User: The target is UPF0235 protein IPJ05_13150, from unclassified Nitrosomonas.

Target sequence: MNWCRLEDSGKLILSLYIQPGAKNTRFAGLHGDALKISLSAPPVEGKANKVLIRFLADCFQVAVKQVNIKRGKHSRYKIVEIEQSTINPSLFLESEPS

Starting Fv (chains H: and L:, each numbered sequentially; target residues take no prefix): VH: EVQLQESGPSLVKPSQTLSLTCSVTGDSITSGFWSWIRKFPGNKLEYMGYIRRERYKYYHPSLKSRISITRDTSKNQYYLQLNSVTTEDTATYYCARNGPVYWGQGTSVTVSS VL: DIVLTQSPATLSVTPGDSVSLSCRASQSVESFLHWYQQKSHESPRLLIKYAKVRLSGIPSRFSGSGSGTDFTLSINSVETEDFGMYFCQQLTDKSATFGGGTKLEIK

Modelled complex:
Amino acid sequence: MNWCRLEDSGKLILSLYIQPGAKNTRFAGLHGDALKISLSAPPVEGKANKVLIRFLADCFQVAVKQVNIKRGKHSRYKIVEIEQSTINPSLFLESEPS
Amino acid sequence: EVQLQESGPSLVKPSQTLSLTCSVTGDSITSGFWSWIRKFPGNKLEYMGYIRRERYKYYHPSLKSRISITRDTSKNQYYLQLNSVTTEDTATYYCARNGPVYWGQGTSVTVSS
Amino acid sequence: DIVLTQSPATLSVTPGDSVSLSCRASQSVESFLHWYQQKSHESPRLLIKYAKVRLSGIPSRFSGSGSGTDFTLSINSVETEDFGMYFCQQLTDKSATFGGGTKLEIK
């Protein structure tokens, strides 16, 4: 999976493409080598990033503090770190209906 | 702590529908991915599918024509329905969460005349 | 479908022996592979996530290694409580396929 890789520590590293201003927060398939996420948040960095972190924590079944935006806090392209998840990352490849 | 418990009939006749319930405590089923897995005689495990939301589901292709997974969030329960069963569907059925870290105790189902 | 082949099917050992259980995938699963233990009359228990990361509470005698298509679960100095079934599971697609299992039994 080009959008999801595993570090030796067991952390998951996600390559994401973020589209804010959507009706619902959802997975929206692949965007190049990134997993696309539509966010139900205004295109205001602090609010969009907060919604993204909460959404990923729910999806990967981890605490919010286990989700860290490693790169791209100011970009639609983000690198996000997930700690201590056991989830099957392929669960997220299909577009979630709105 | 999240706990899952399977319930349903232990004996089902061929051609009937197997219906199982998973009751979840310690977390809401509105969060996460909720699976059904079965273990056949001879210890082979099969991942049957999951539900995240009513319109976000997966069914294993070998079961796709016969399987339905649904949920009732007000009861914090999710369900397996397997139509047109044969003796080859005899197995222990597990409900499970999160790939799967939390497993139910399992329920044994025999398909026999 | 990705096929996981576990070998041997049965492994007979004396407590104190060290053993290695094999899981081979028909195509690369990278490191997205889990190892489970299932004792008689119990539910499966996740031991090792993502090929090599031991879960909290799992004894240090269990370890996992490998990537791509070849994976190993090692048990150093088998204890009597370790006898049972061991399964691998791939996590690279939604079918989430299990291996056929290895039975670890007392010699």

All structures and outcomes here come from computation, not measurement.

How does H:R55->G in CDR-H2 fare?

Expert: It ranks worse. Arginine rests against P97, while glycine has no stable contact. Nearby, H:R53 switches its salt bridge from E96 to D58, and H:R52 loses D58. Glycine's flexibility may unsettle the loop.

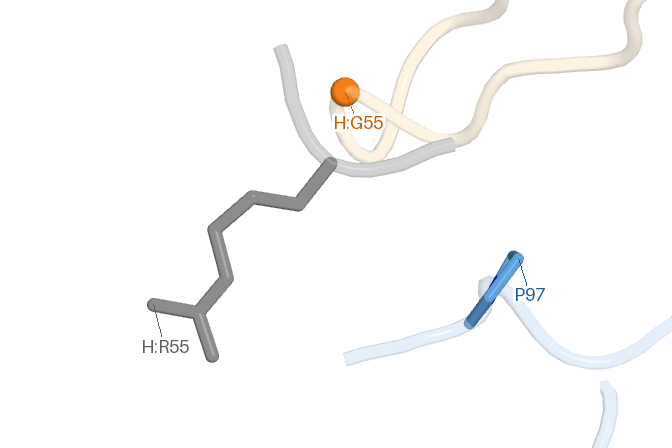
H:R55->G near P97, with the old side chain gray, the new one orange and target residues blue. Dashes in these pictures mark polar contacts in a single prediction; only those that persist from model to model count as bonds in the text.

User: What about H:R52->F with H:G99->V in CDR-H3?

Expert: The pair is expected to reduce affinity. Phenylalanine meets C59 but cannot keep arginine's salt bridge to D58, and valine only grazes T86, I87 and L91. Either substitution could be responsible.

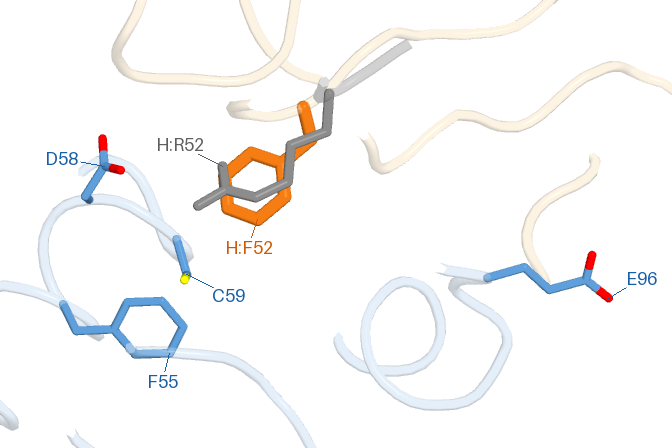
H:R52->F with F55, D58, C59 and E96.

User: And H:S31->Y in CDR-H1 with H:Y56->R in CDR-H2?

Expert: This candidate ranks worse. Tyrosine leans on D58, replacing serine's hydrogen bonds to D58 and Q61. Arginine gains a salt bridge to E96 but drops a hydrogen bond to the L91 backbone. H:R52 and H:R53 also lose their bridges, perhaps outweighing the gain.

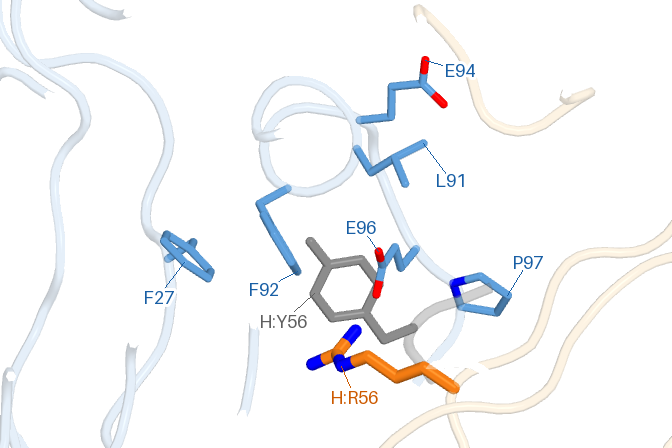
H:Y56->R with L91, F92, E94, E96 and P97.

User: What does H:Y50->K in CDR-H2 do?

Expert: It ranks far worse. Tyrosine lies against L91, whereas lysine yields no reliable model of the complex. A charge probably suits this hydrophobic spot poorly.

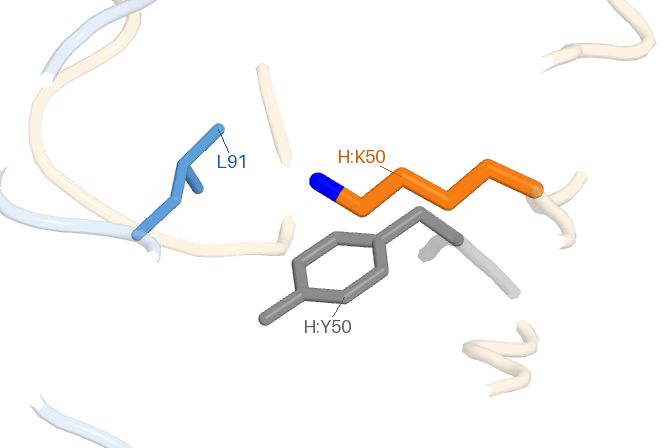
H:Y50->K beside L91.

User: How about L:L55->M in CDR-L2?

Expert: It is predicted to bind more tightly and becomes the running best. Leucine has no consistent contact, but methionine reaches T86 in a target loop, plausibly because it is longer and more flexible.

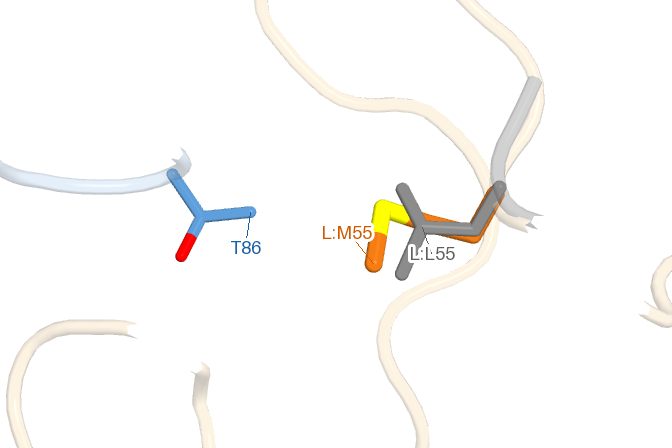
L:L55->M beside T86.

User: What happens with L:F32->W in CDR-L1?

Expert: The candidate ranks worse. The larger ring keeps L6 and P89 and exchanges M1 and C4 for L12, I87 and N88. The binder shifts, losing the H:R52 bridge to D58 and the H:R97 hydrogen bond to Q61, which may offset the new packing.

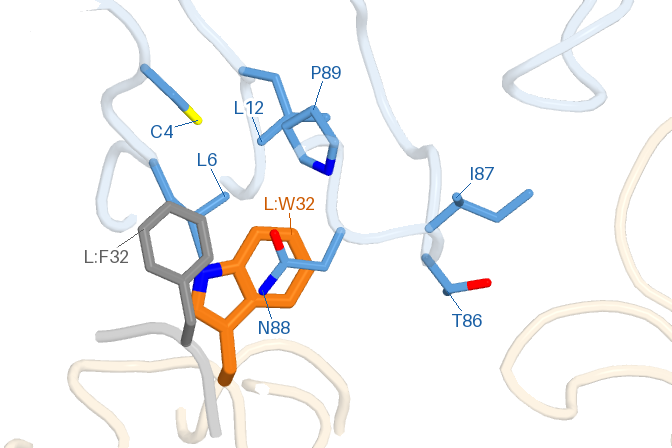
L:F32->W among C4, L6, L12, I87, N88 and P89.

User: And H:F33->Q in CDR-H1 with L:T92->S in CDR-L3?

Expert: Together they are expected to reduce affinity. Phenylalanine covers L91 and F92 on a target helix, while polar glutamine meets only I87. L:92 is marginal with either side chain. Lost hydrophobic contact is a plausible cause, though it is not isolated.

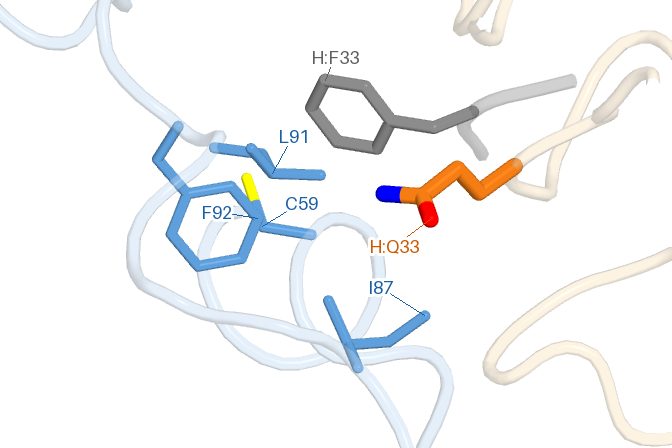
H:F33->Q with C59, I87, L91 and F92.

User: What of H:S31->D with L:L91->F in CDR-L3?

Expert: That ranks far worse. Aspartate gives up serine's hydrogen bonds and puts an acid against D58. Phenylalanine touches the target's L91, and its backbone hydrogen-bonds to N88, but leucine's packing there disappears. Both may contribute.

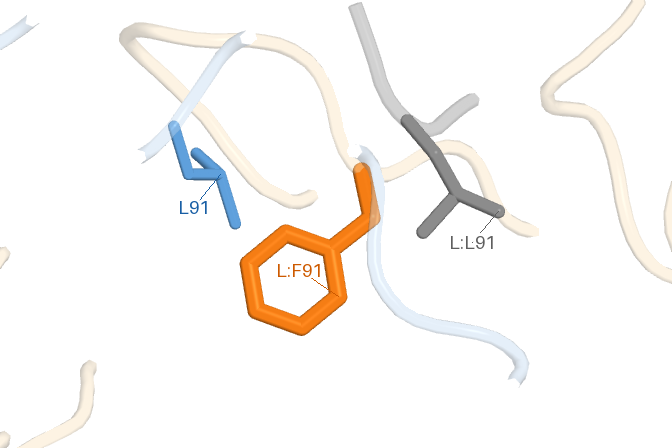
L:L91->F near the target's L91, with the old binder laid onto the new pose.

User: How do H:R52->Y and H:G99->V fare?

Expert: They are predicted to bind far more weakly. Tyrosine, like phenylalanine earlier, trades the D58 bridge for C59, and valine merely brushes L91. L:K94 loses its bridge to E94. Both pairs include the valine, so the aromatic's own effect remains unknown.

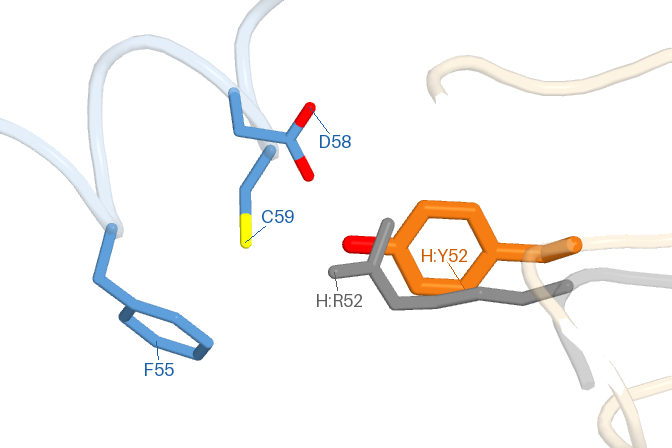
H:R52->Y with F55, D58 and C59.

User: What about H:V101->A in CDR-H3?

Expert: It ranks far worse. Valine sits against T86, which alanine seems too short to reach, and the H:R52 bridge to D58 also goes. The branched side chain may help seat this target loop.

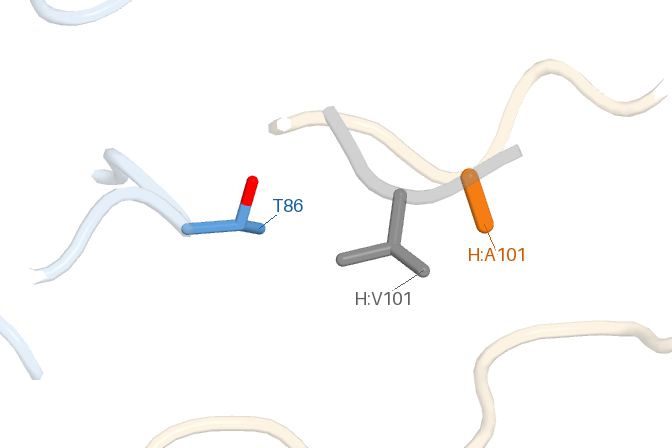
H:V101->A beside T86.

User: And H:F33->W with L:S31->A in CDR-L1?

Expert: Weaker binding is predicted. Tryptophan keeps L91 and F92, adds Q61 and hydrogen-bonds to the C59 backbone. Alanine, like serine, just skims L6. H:S31 loses its bond to D58 and H:Y50 leaves L91, but the contacts do not clearly explain the decline.

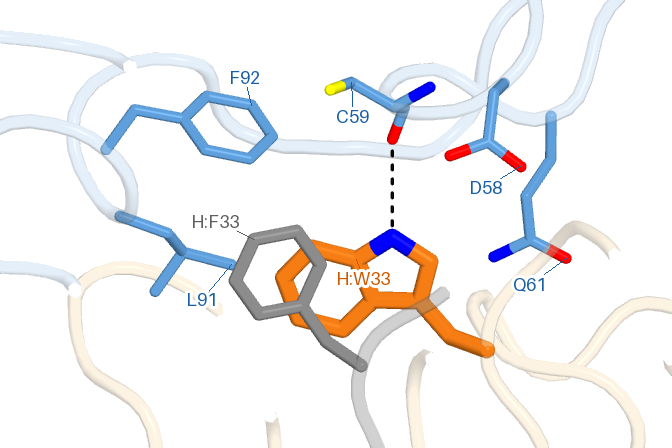
H:F33->W with D58, C59, Q61, L91 and F92.

User: What comes of H:G99->M with L:M55->Y?

Expert: This candidate ranks far worse. Glycine lies close to T86 and I87, whereas methionine reaches L91. Tyrosine forfeits the T86 contact at L:55. That loss or crowding in CDR-H3 could be the cause.

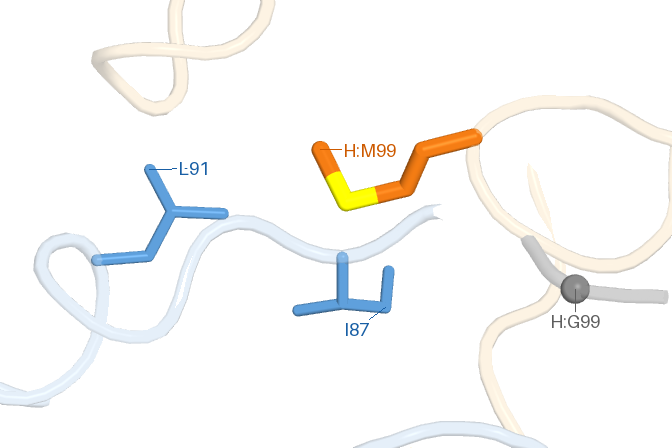
H:G99->M near I87 and L91, with the old binder laid onto the new pose.

User: How does L:F32->L do?

Expert: It is expected to reduce affinity. Leucine retains P89 but lets go of M1, C4 and L6, suggesting that it is too small to span this largely hydrophobic patch.

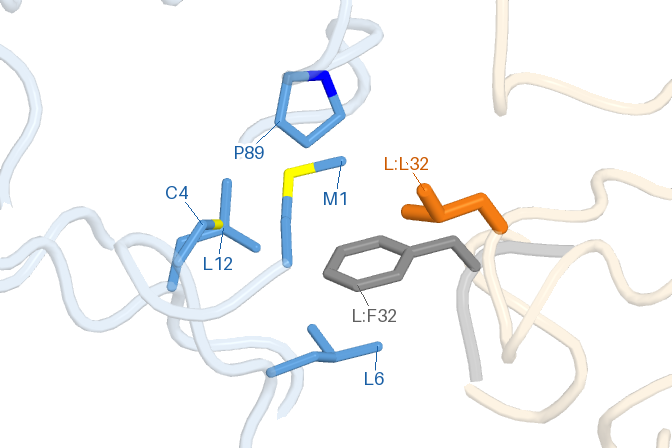
L:F32->L with M1, C4, L6, L12 and P89.

User: And H:S31->D with H:R52->F?

Expert: The pair ranks far worse. Aspartate replaces the hydrogen bonds to D58 and Q61 with a negative charge near D58, while phenylalanine swaps the salt bridge for contact with C59. D58 thus loses a countercharge and probably meets repulsion.

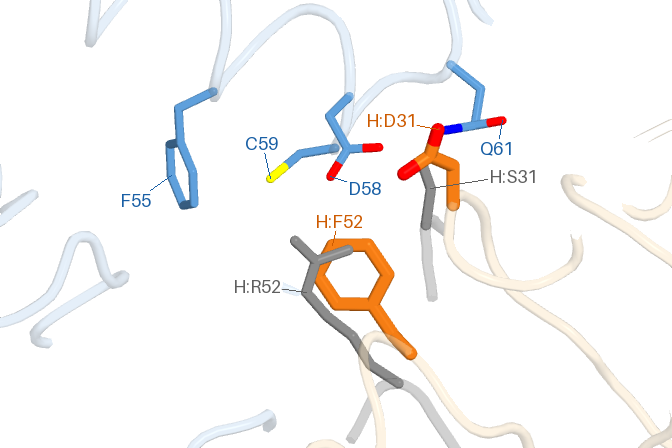
H:R52->F and H:S31->D with F55, D58, C59 and Q61.

User: What about L:F32->W with L:L91->I?

Expert: Tighter binding is predicted, making this the running best. Tryptophan keeps C4, L6 and P89, leaves M1 and adds L12 and N88. Isoleucine preserves leucine's contact with N88 and adds a backbone hydrogen bond to it. The H:R52 bridge to D58 is lost, so it appears dispensable here. Since tryptophan alone ranks worse, isoleucine may help accommodate it, although isoleucine alone is untested.

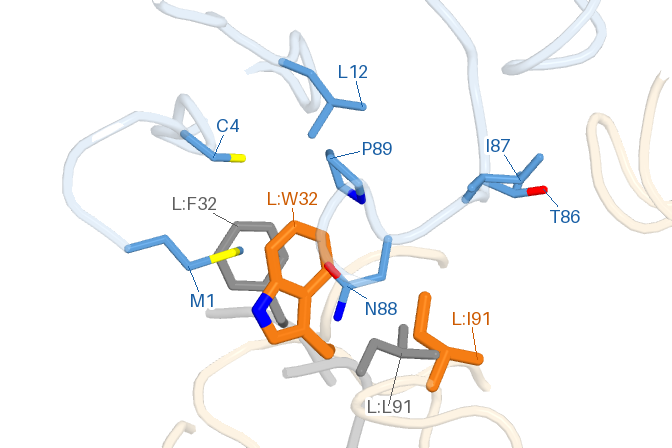
L:F32->W and L:L91->I with C4, L12, I87, N88 and P89.

User: What happens with H:R52->F and L:I91->L?

Expert: They rank far worse. Phenylalanine touches F92, as arginine now does. Leucine keeps the backbone bond to N88 but loses the packing, and the H:N98 and L:H34 hydrogen bonds to T86 vanish. This fits a role for isoleucine's shape, though H:F52 may share the blame.

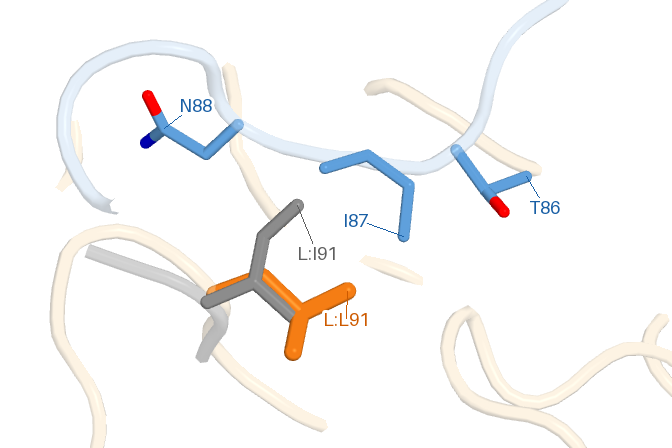
L:I91->L with T86, I87 and N88.

User: And H:N98->D in CDR-H3?

Expert: Predicted affinity is about unchanged, so the running best stays. Aspartate rests against Q61, and the position's backbone bond to T86 goes. New hydrogen bonds from H:R97 to Q61 and L:Y50 to T86 may compensate.

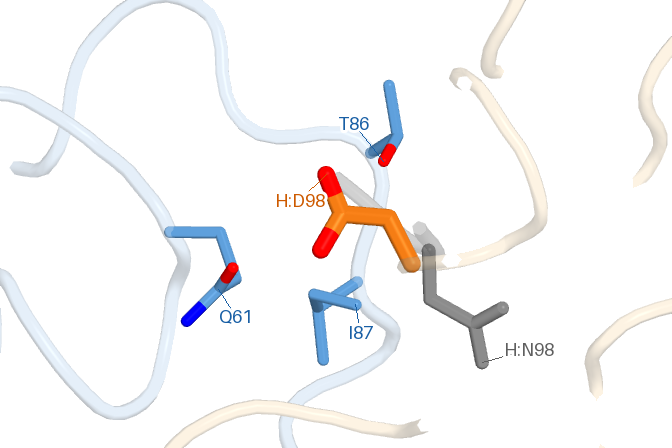
H:N98->D with Q61, T86 and I87.

User: How about L:T92->S with L:A96->F in CDR-L3?

Expert: This is expected to enhance affinity and becomes the running best. Alanine makes no lasting contact, but phenylalanine reaches the target's hydrophobic L91. Serine, like threonine, only brushes the region around N88 and S90. H:R53 also gains a bridge to D58. The new ring is a plausible contributor, though neither substitution is tested alone.

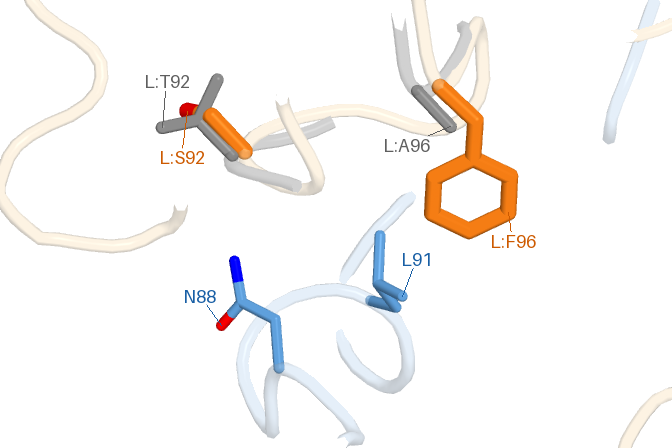
L:T92->S and L:A96->F with N88 and L91.

User: Which design is best overall, and what does this target want?

Expert: The last candidate ranks far better than the start, with a confidently modelled interface. It carries L:F32->W, L:L55->M, L:L91->I, L:T92->S and L:A96->F.

Final sequence: VH: EVQLQESGPSLVKPSQTLSLTCSVTGDSITSGFWSWIRKFPGNKLEYMGYIRRERYKYYHPSLKSRISITRDTSKNQYYLQLNSVTTEDTATYYCARNGPVYWGQGTSVTVSS VL: DIVLTQSPATLSVTPGDSVSLSCRASQSVESWLHWYQQKSHESPRLLIKYAKVRMSGIPSRFSGSGSGTDFTLSINSVETEDFGMYFCQQISDKSFTFGGGTKLEIK

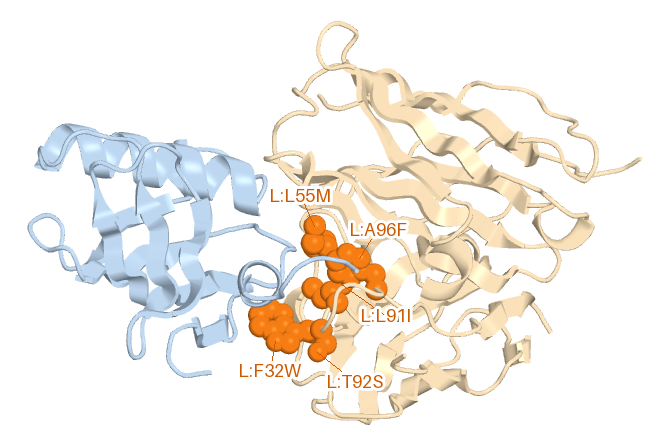
The final complex, with the target pale blue, the binder pale orange and side chains that differ from the start as orange spheres.

The predictions favor aromatic cover of the hydrophobic patches: L:W32, paired with L:I91, over L6, L12, N88 and P89; L:F96 on the target's L91; and H:F33 on I87 and F92. The loop around T86 takes backbone hydrogen bonds from L:H34, L:K49 and L:Y50. Nonpolar H:V101 and L:M55 are also favored, although their T86 contacts are not evident in the final model. D58 suits a small neutral residue at H:31 and a nearby arginine, finally H:R53.

The predictions disfavor lysine at H:50, glycine at H:55, alanine at H:101 and leucine at L:32. Aspartate at H:31, aromatics at H:52 and larger residues at H:99 also look best avoided, though each appears only in combination.